Client: What surface does this antibody Fv cover?

Consultant: A mostly helical face of a tetratricopeptide repeat protein from Thermogemmatispora sp., mixing hydrophobic and charged side chains. All structures and binding effects here are computed predictions, not measurements.

Client: The target is: QIGIPQIICNILYEYGFVYLEQERFELAEKAFNEMLSFIPEGGQDLIALAQYGLARVAAAKGQLNQALSLARASAKVLELVGYRYAKEVRNWLRSICQD

The starting Fv is: VH: EVQLVESGGGLVQPKGSLKLSCAASGFTLSDDSMNWVRQAPGKGLEWVARIMSKLLDYVTYYADSVKDRFTISRDDSQSMLYLQMNNLKTEDTAMYYCVRGLFDYWGQGTSVTVSS VL: DIQMTQSPASLSASVGETVTITCRASGNGGFTVAWFQQKQGKSPQLLVYNVFLLEDGVPSRFSGSGSGTQYSLKINSLQPEDFGSYYCQHNKASSVTFGGGTKLEIK

Here is the predicted structure of the unmutated complex.
Amino acid sequence: QIGIPQIICNILYEYGFVYLEQERFELAEKAFNEMLSFIPEGGQDLIALAQYGLARVAAAKGQLNQALSLARASAKVLELVGYRYAKEVRNWLRSICQD
Amino acid sequence: EVQLVESGGGLVQPKGSLKLSCAASGFTLSDDSMNWVRQAPGKGLEWVARIMSKLLDYVTYYADSVKDRFTISRDDSQSMLYLQMNNLKTEDTAMYYCVRGLFDYWGQGTSVTVSS
Amino acid sequence: DIQMTQSPASLSASVGETVTITCRASGNGGFTVAWFQQKQGKSPQLLVYNVFLLEDGVPSRFSGSGSGTQYSLKINSLQPEDFGSYYCQHNKASSVTFGGGTKLEIK
Repeated sequence: QIGIPQIICNILYEYGFVYLEQERFELAEKAFNEMLSFIPEGGQDLIALAQYGLARVAAAKGQLNQALSLARASAKVLELVGYRYAKEVRNWLRSICQD
Repeated sequence: EVQLVESGGGLVQPKGSLKLSCAASGFTLSDDSMNWVRQAPGKGLEWVARIMSKLLDYVTYYADSVKDRFTISRDDSQSMLYLQMNNLKTEDTAMYYCVRGLFDYWGQGTSVTVSS
Repeated sequence: DIQMTQSPASLSASVGETVTITCRASGNGGFTVAWFQQKQGKSPQLLVYNVFLLEDGVPSRFSGSGSGTQYSLKINSLQPEDFGSYYCQHNKASSVTFGGGTKLEIK
């Protein structure tokens, strides 16, 4: 059911967050951007997940406006599809606005 | 500082072959996918080929116009990217750019002219 | 493959004007749309990636927008250094396509 491009998206998403945990922000950014290039047509949920990953990278690099733009775009789509990560994105977005 | 320096261009006859090189510095090449992009004189940009990073097992992709004639390759230990061009045609005449995978860094290009 | 139809092919404008360059994608362009500037005799330089994100060092007078099949690059308050050629791009792992380009000339 899952094609090769979607499997690659999932792998890149996971590595992106591993790189974030390791504070390897350049590698994280590369992983999420490469993920975007593999997303099949109609993959709005995958785009939103990549946007969340990129928002995390932008915030870590001190680029708050980009982080907010990306996280808001991500949360909007994830809430429309009822995805469990919508709450995570909203909570994270709230946390960076208080700092 | 990221630098990409192409070499190996020149004048070649149709059906001939040429190998382009790109020396990369200022970053760990194995972490990045890499591209070749070309621009014919007075024309726009045309993507030629891509080779993925080590993480993605160096998978390659080619534009239809060069498929089966061009081969992209890399040597991460030497920080080199290559483009082997075979069975060259006059429409391959262009400036060839070495480009990092997110298209954020471009070399200055090396010129290839295919003419009899 | 997603083809990018860029318009206009050429554009004359004065310093201080605002201009908009557009690209139409042959299918849903998603998020991987970028814009490049190429000054005469130089390599292209990335301006905007992922539709609306500015590359570091790019002036805020540049902005990108769009979704679906329609994407735009807007340049507010043109400066003398903004004249040159502009290209949109769609990036897919198996295929990268560029628009035909827009030559922006001083009036």

Consultant: H: and L: mark the binder's heavy and light chains; unprefixed residues are the target's. Numbering runs sequentially along each chain. Each mutant is compared with the reference, the best design so far.

Client: Should L:L53I with L:N91V go into affinity maturation?

Consultant: No; predicted binding falls sharply. In the reference, L:L53 lies against Q66 and L70, while L:N91 grazes S37. The mutant has no reliable placement, so neither substitution can be singled out.

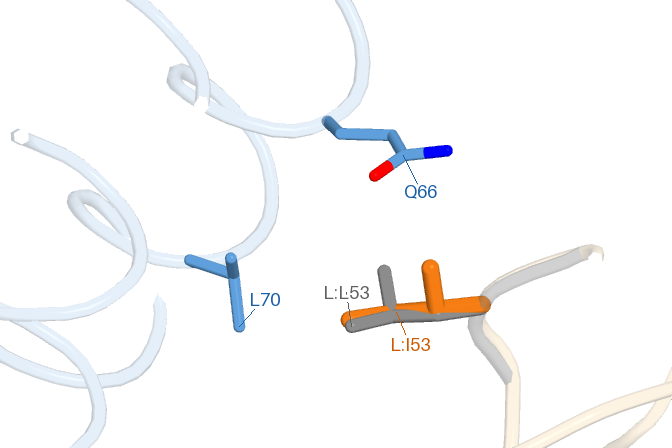
L:L53I on the reference pose near Q66 and L70, with the old side chain gray, the new orange and target residues blue. The close-ups each come from a single predicted structure, whose polar contacts are dashed; the discussion ignores those that don't recur across predictions.

Client: If we introduce L:G30Y, should the binder improve?

Consultant: No, expect no meaningful change. Tyrosine rests on I47, which glycine only brushes, but the added contact brings no evident benefit. The reference stays.

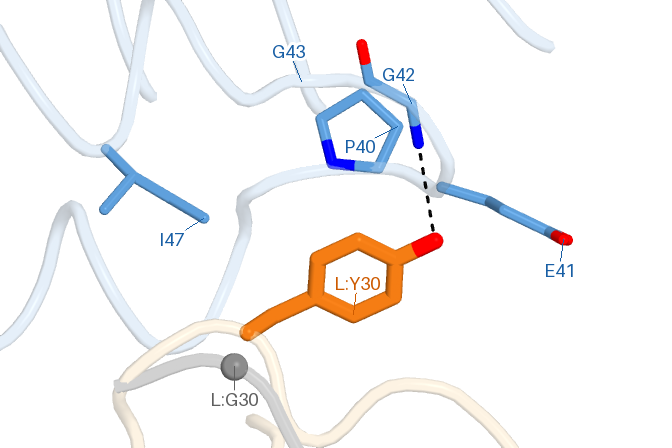
L:G30Y with P40, E41 and I47.

Client: Does H:D31E with H:G101S keep, gain or lose binding?

Consultant: It is predicted to gain, and becomes the reference. H:E31 keeps the aspartate's contact with L27 and, being one carbon longer, reaches R24 for a salt bridge. That may help, but H:G101S could contribute too, although neither glycine nor serine there holds a steady contact.

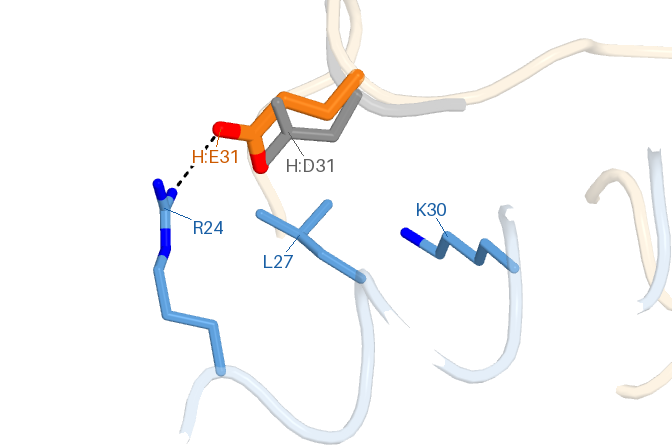
H:D31E with R24, L27 and K30.

Client: Does combining H:E31D, L:G29A and L:F52N lose or gain affinity?

Consultant: It loses much predicted affinity. H:D31 retains L27 but gives up the R24 bridge. L:N52 loses the ring's packing on S69 and L70, and L:F31 and L:L53 also leave L70, suggesting a loosened hydrophobic cluster. L:A29, like the glycine, makes no lasting contact. The blame cannot be apportioned.

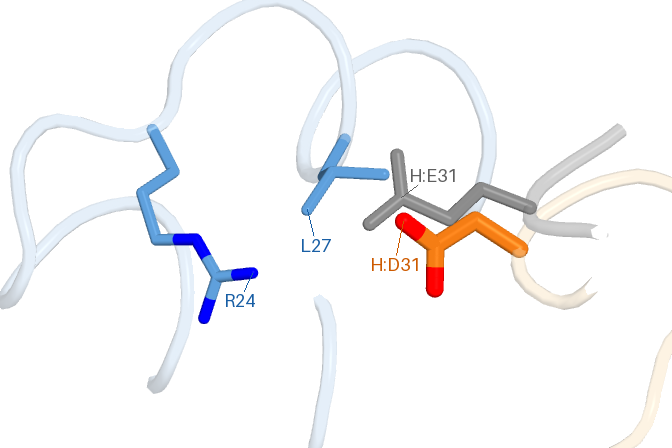
H:E31D with R24 and L27.

Client: Would H:D32T make the binder better?

Consultant: Probably not; modelled binding looks unchanged. The salt bridge to K30 becomes a hydrogen bond, and H:L102 gains contact with that lysine, perhaps compensating. The reference keeps aspartate.

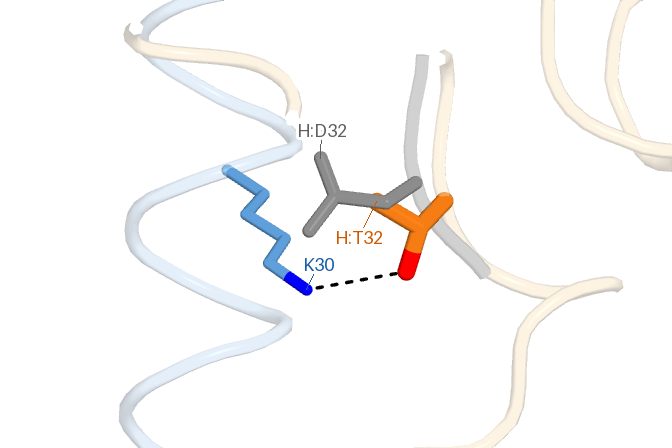
H:D32T with K30.

Client: How would you categorise H:S33V with L:G30D and L:N91L?

Consultant: Affinity-neutral in the prediction, so none is kept. H:V33 trades a hydrogen bond to E34 for packing, L:D30 leans more on I47, and L:L91 still only skims S37. Elsewhere, L:K92 gains contacts with S37 and the I39 backbone. Gains and losses may cancel.

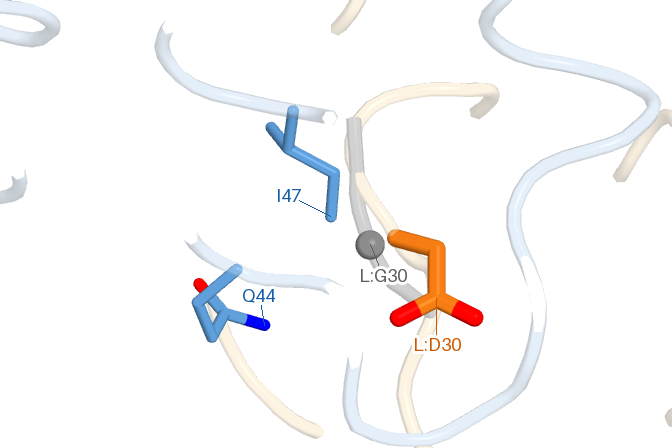
L:G30D with Q44 and I47.

Client: Should H:L55V with H:L56K go into affinity maturation?

Consultant: No; the pair is predicted to undermine binding severely. H:L55 normally meets Y15 and H:L56 meets F38, and the mutant finds no dependable pose. Shortening one leucine and charging the other plausibly spoils the fit to this aromatic patch.

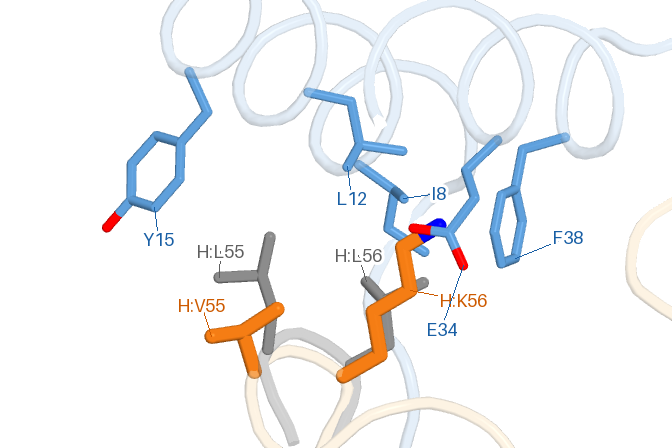
H:L55V and H:L56K on the reference pose near L12, Y15 and F38.

Client: If we introduce H:L56F, should we expect improvement?

Consultant: No, expect a decline. The ring keeps F38 and adds L12, but H:E31 loses R24 and L27, and H:S33 loses its hydrogen bond to E34. The extra bulk may shift the neighbouring loop, costing more than it adds.

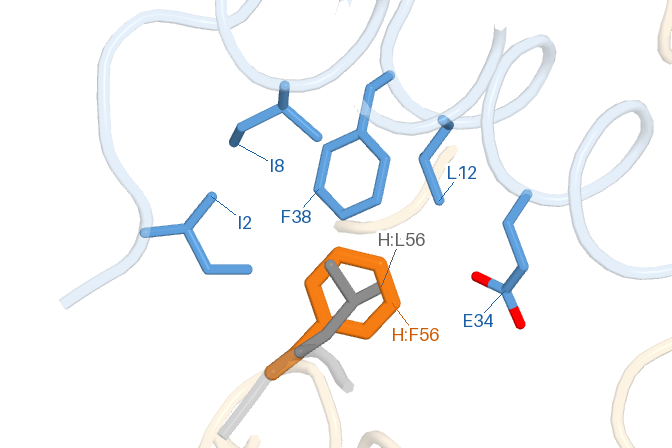
H:L56F with L12, E34 and F38.

Client: Does L:F31V with L:L54G keep, gain or lose binding?

Consultant: It is expected to keep it, leaving the reference in place. Valine holds L36 and I47 but no longer reaches Q51 or L70. The hydrogen bond from L:L54 to Q66 uses the binder's backbone, so glycine preserves it.

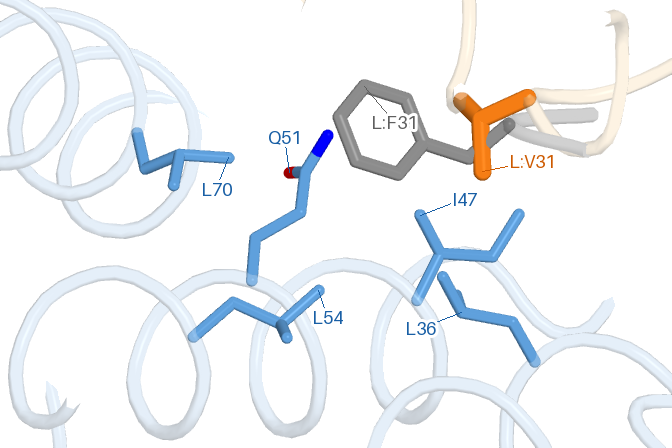
L:F31V with L36, I47, Q51 and L70.

Client: Does L:F31V with L:L53A lose or gain affinity?

Consultant: It loses predicted affinity. Valine again holds only L36 and I47. Alanine gives up the leucine's contact with L70 and scarcely reaches Q66, while L:F52 also leaves L70. Since the previous mutant tolerates L:F31V, I suspect L:L53A, alone or together with it, leaves L70 too uncovered.

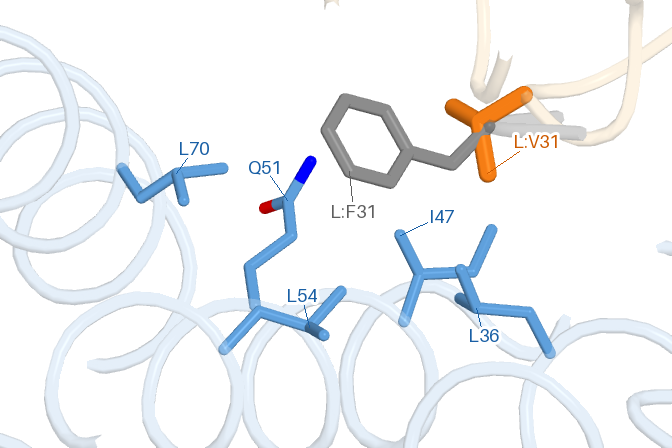
L:F31V amid L36, I47, L54 and L70.

Client: Would H:D57S make the binder better?

Consultant: Probably, yes; computed binding improves, and this becomes the reference. Neither residue touches the target consistently, so contacts do not explain it. Removing a negative charge facing an acidic target is one possibility.

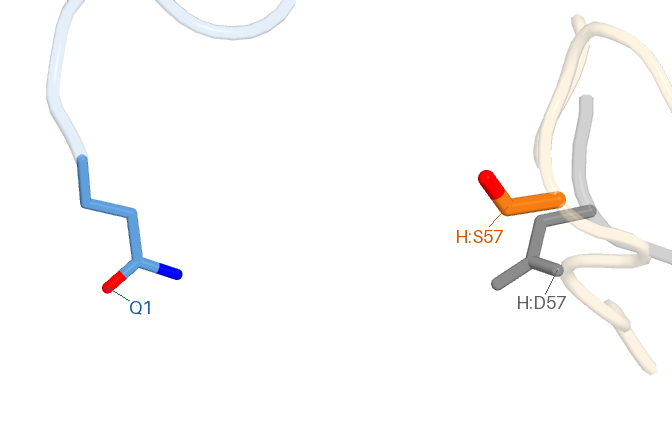
H:D57S with Q1.

Client: How would you categorise H:L55F with L:G30S and L:A93D?

Consultant: Strongly affinity-reducing, by prediction, with no trustworthy pose. In the reference, H:L55 contacts Y15, L:G30 brushes I47, and L:A93 nestles against S37 and F38, hydrogen-bonding to S37 backbone to backbone. A charge in that snug spot, or a ring crowding Y15, could be responsible.

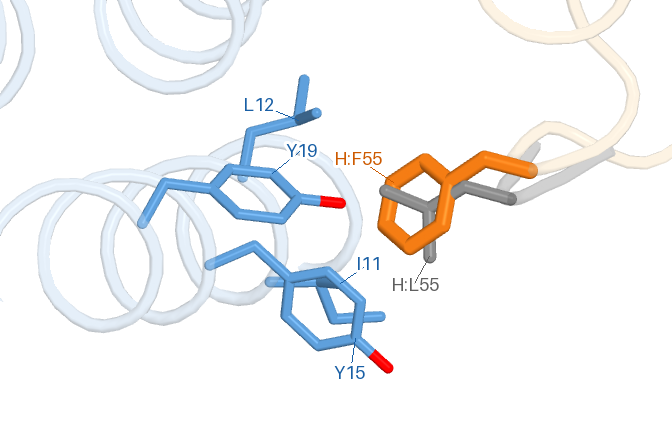
H:L55F on the reference pose near L12, Y15 and Y19.

Client: Should H:L102Q, L:G29A and L:E55A go into affinity maturation?

Consultant: Yes; together they boost predicted binding and form the new reference. Glutamine lies against N33 as leucine does, and may suit that polar partner better. Neither light-chain position has a steady contact before or after, though L:E55A removes another negative charge. No substitution earns sole credit. H:E31 loses its R24 bridge, so that pairing appears dispensable.

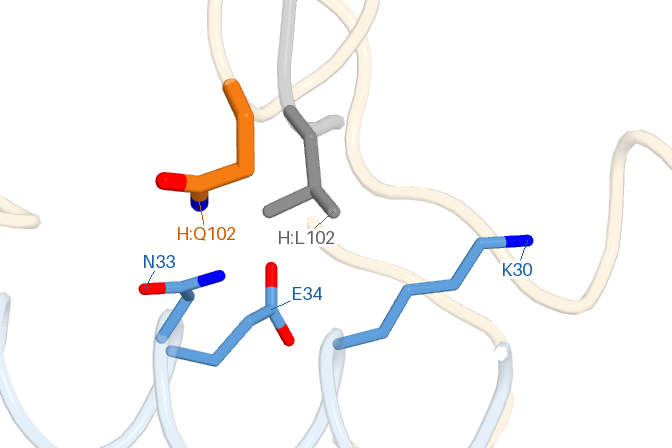
H:L102Q with K30, N33 and E34.

Client: If we introduce H:D32Q, H:S101R and L:G27H, should the binder improve?

Consultant: No, expect a steep decline, with no convincing pose. H:D32Q removes a charge paired with K30. H:S101 and L:G27 only graze E34 and E41, respectively, and larger residues may not fit. Since H:D32T is tolerated, charge loss alone seems an insufficient explanation.

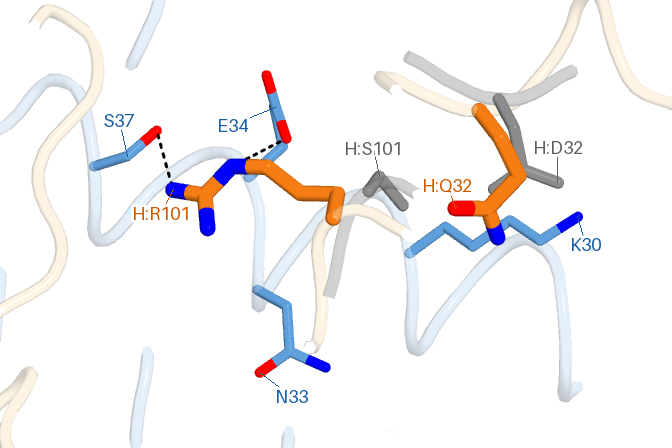
H:S101R and H:D32Q on the reference pose near K30, N33 and E34.

Client: Does combining H:S33K, L:T32Y and L:F52G keep, gain or lose binding?

Consultant: It is predicted to lose heavily, and cannot be placed with confidence. The reference has H:S33 hydrogen-bonded to E34, L:T32 against L36, and L:F52 over S69 and L70. Enlarging the two small residues may cause crowding, while glycine removes the ring altogether; their effects cannot be separated.

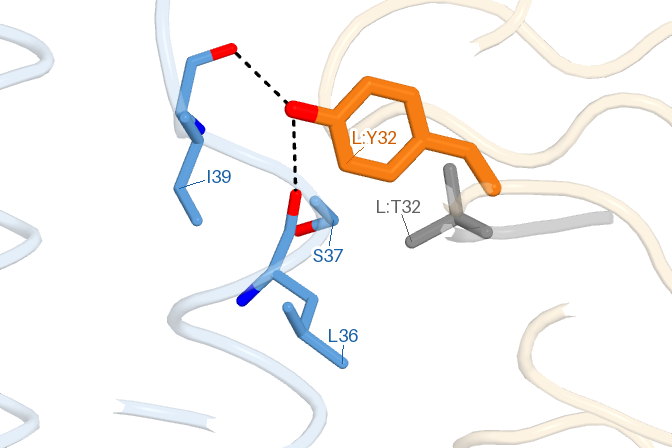
L:T32Y on the reference pose near L36, S37 and I39.

Client: Which design is best overall?

Consultant: The one carrying H:D31E, H:D57S, H:G101S, H:L102Q, L:G29A and L:E55A, predicted to bind far better than the start: VH: EVQLVESGGGLVQPKGSLKLSCAASGFTLSEDSMNWVRQAPGKGLEWVARIMSKLLSYVTYYADSVKDRFTISRDDSQSMLYLQMNNLKTEDTAMYYCVRSQFDYWGQGTSVTVSS VL: DIQMTQSPASLSASVGETVTITCRASGNAGFTVAWFQQKQGKSPQLLVYNVFLLADGVPSRFSGSGSGTQYSLKINSLQPEDFGSYYCQHNKASSVTFGGGTKLEIK

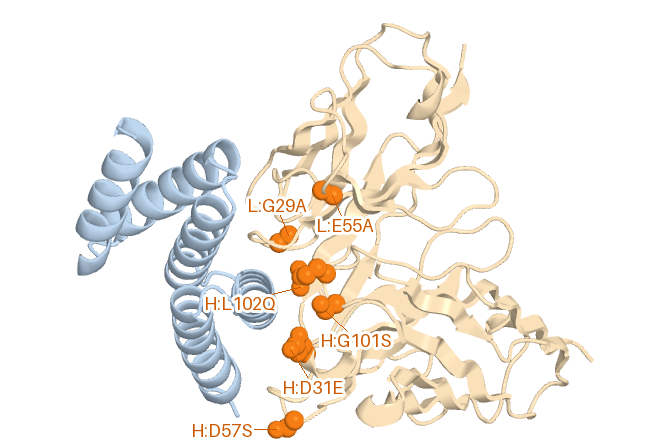
The final complex, with the target pale blue, the binder pale orange and substituted side chains as orange spheres.

Client: What does this target want from a binder?

Consultant: The predictions favor two hydrophobic patches with polar contacts between them. H:M52, H:L55 and H:L56 cover F38 and Y15, with leucine preferred over phenylalanine at H:56. L:F52 and L:L53 cover L70, while L:F31 covers L36 and I47, where valine can suffice.

In the best model, H:E31 and H:D32 pair with K30, H:S33 bonds to E34, H:Q102 and L:N50 meet N33, and small L:A93 sits against S37. Shedding peripheral acidic residues also appears useful, most clearly at H:57.

The predictions argue against uncovering L70 and, less certainly, against charges beside F38 or bulky replacements for small interface residues. Extra contact alone does not promise better predicted binding.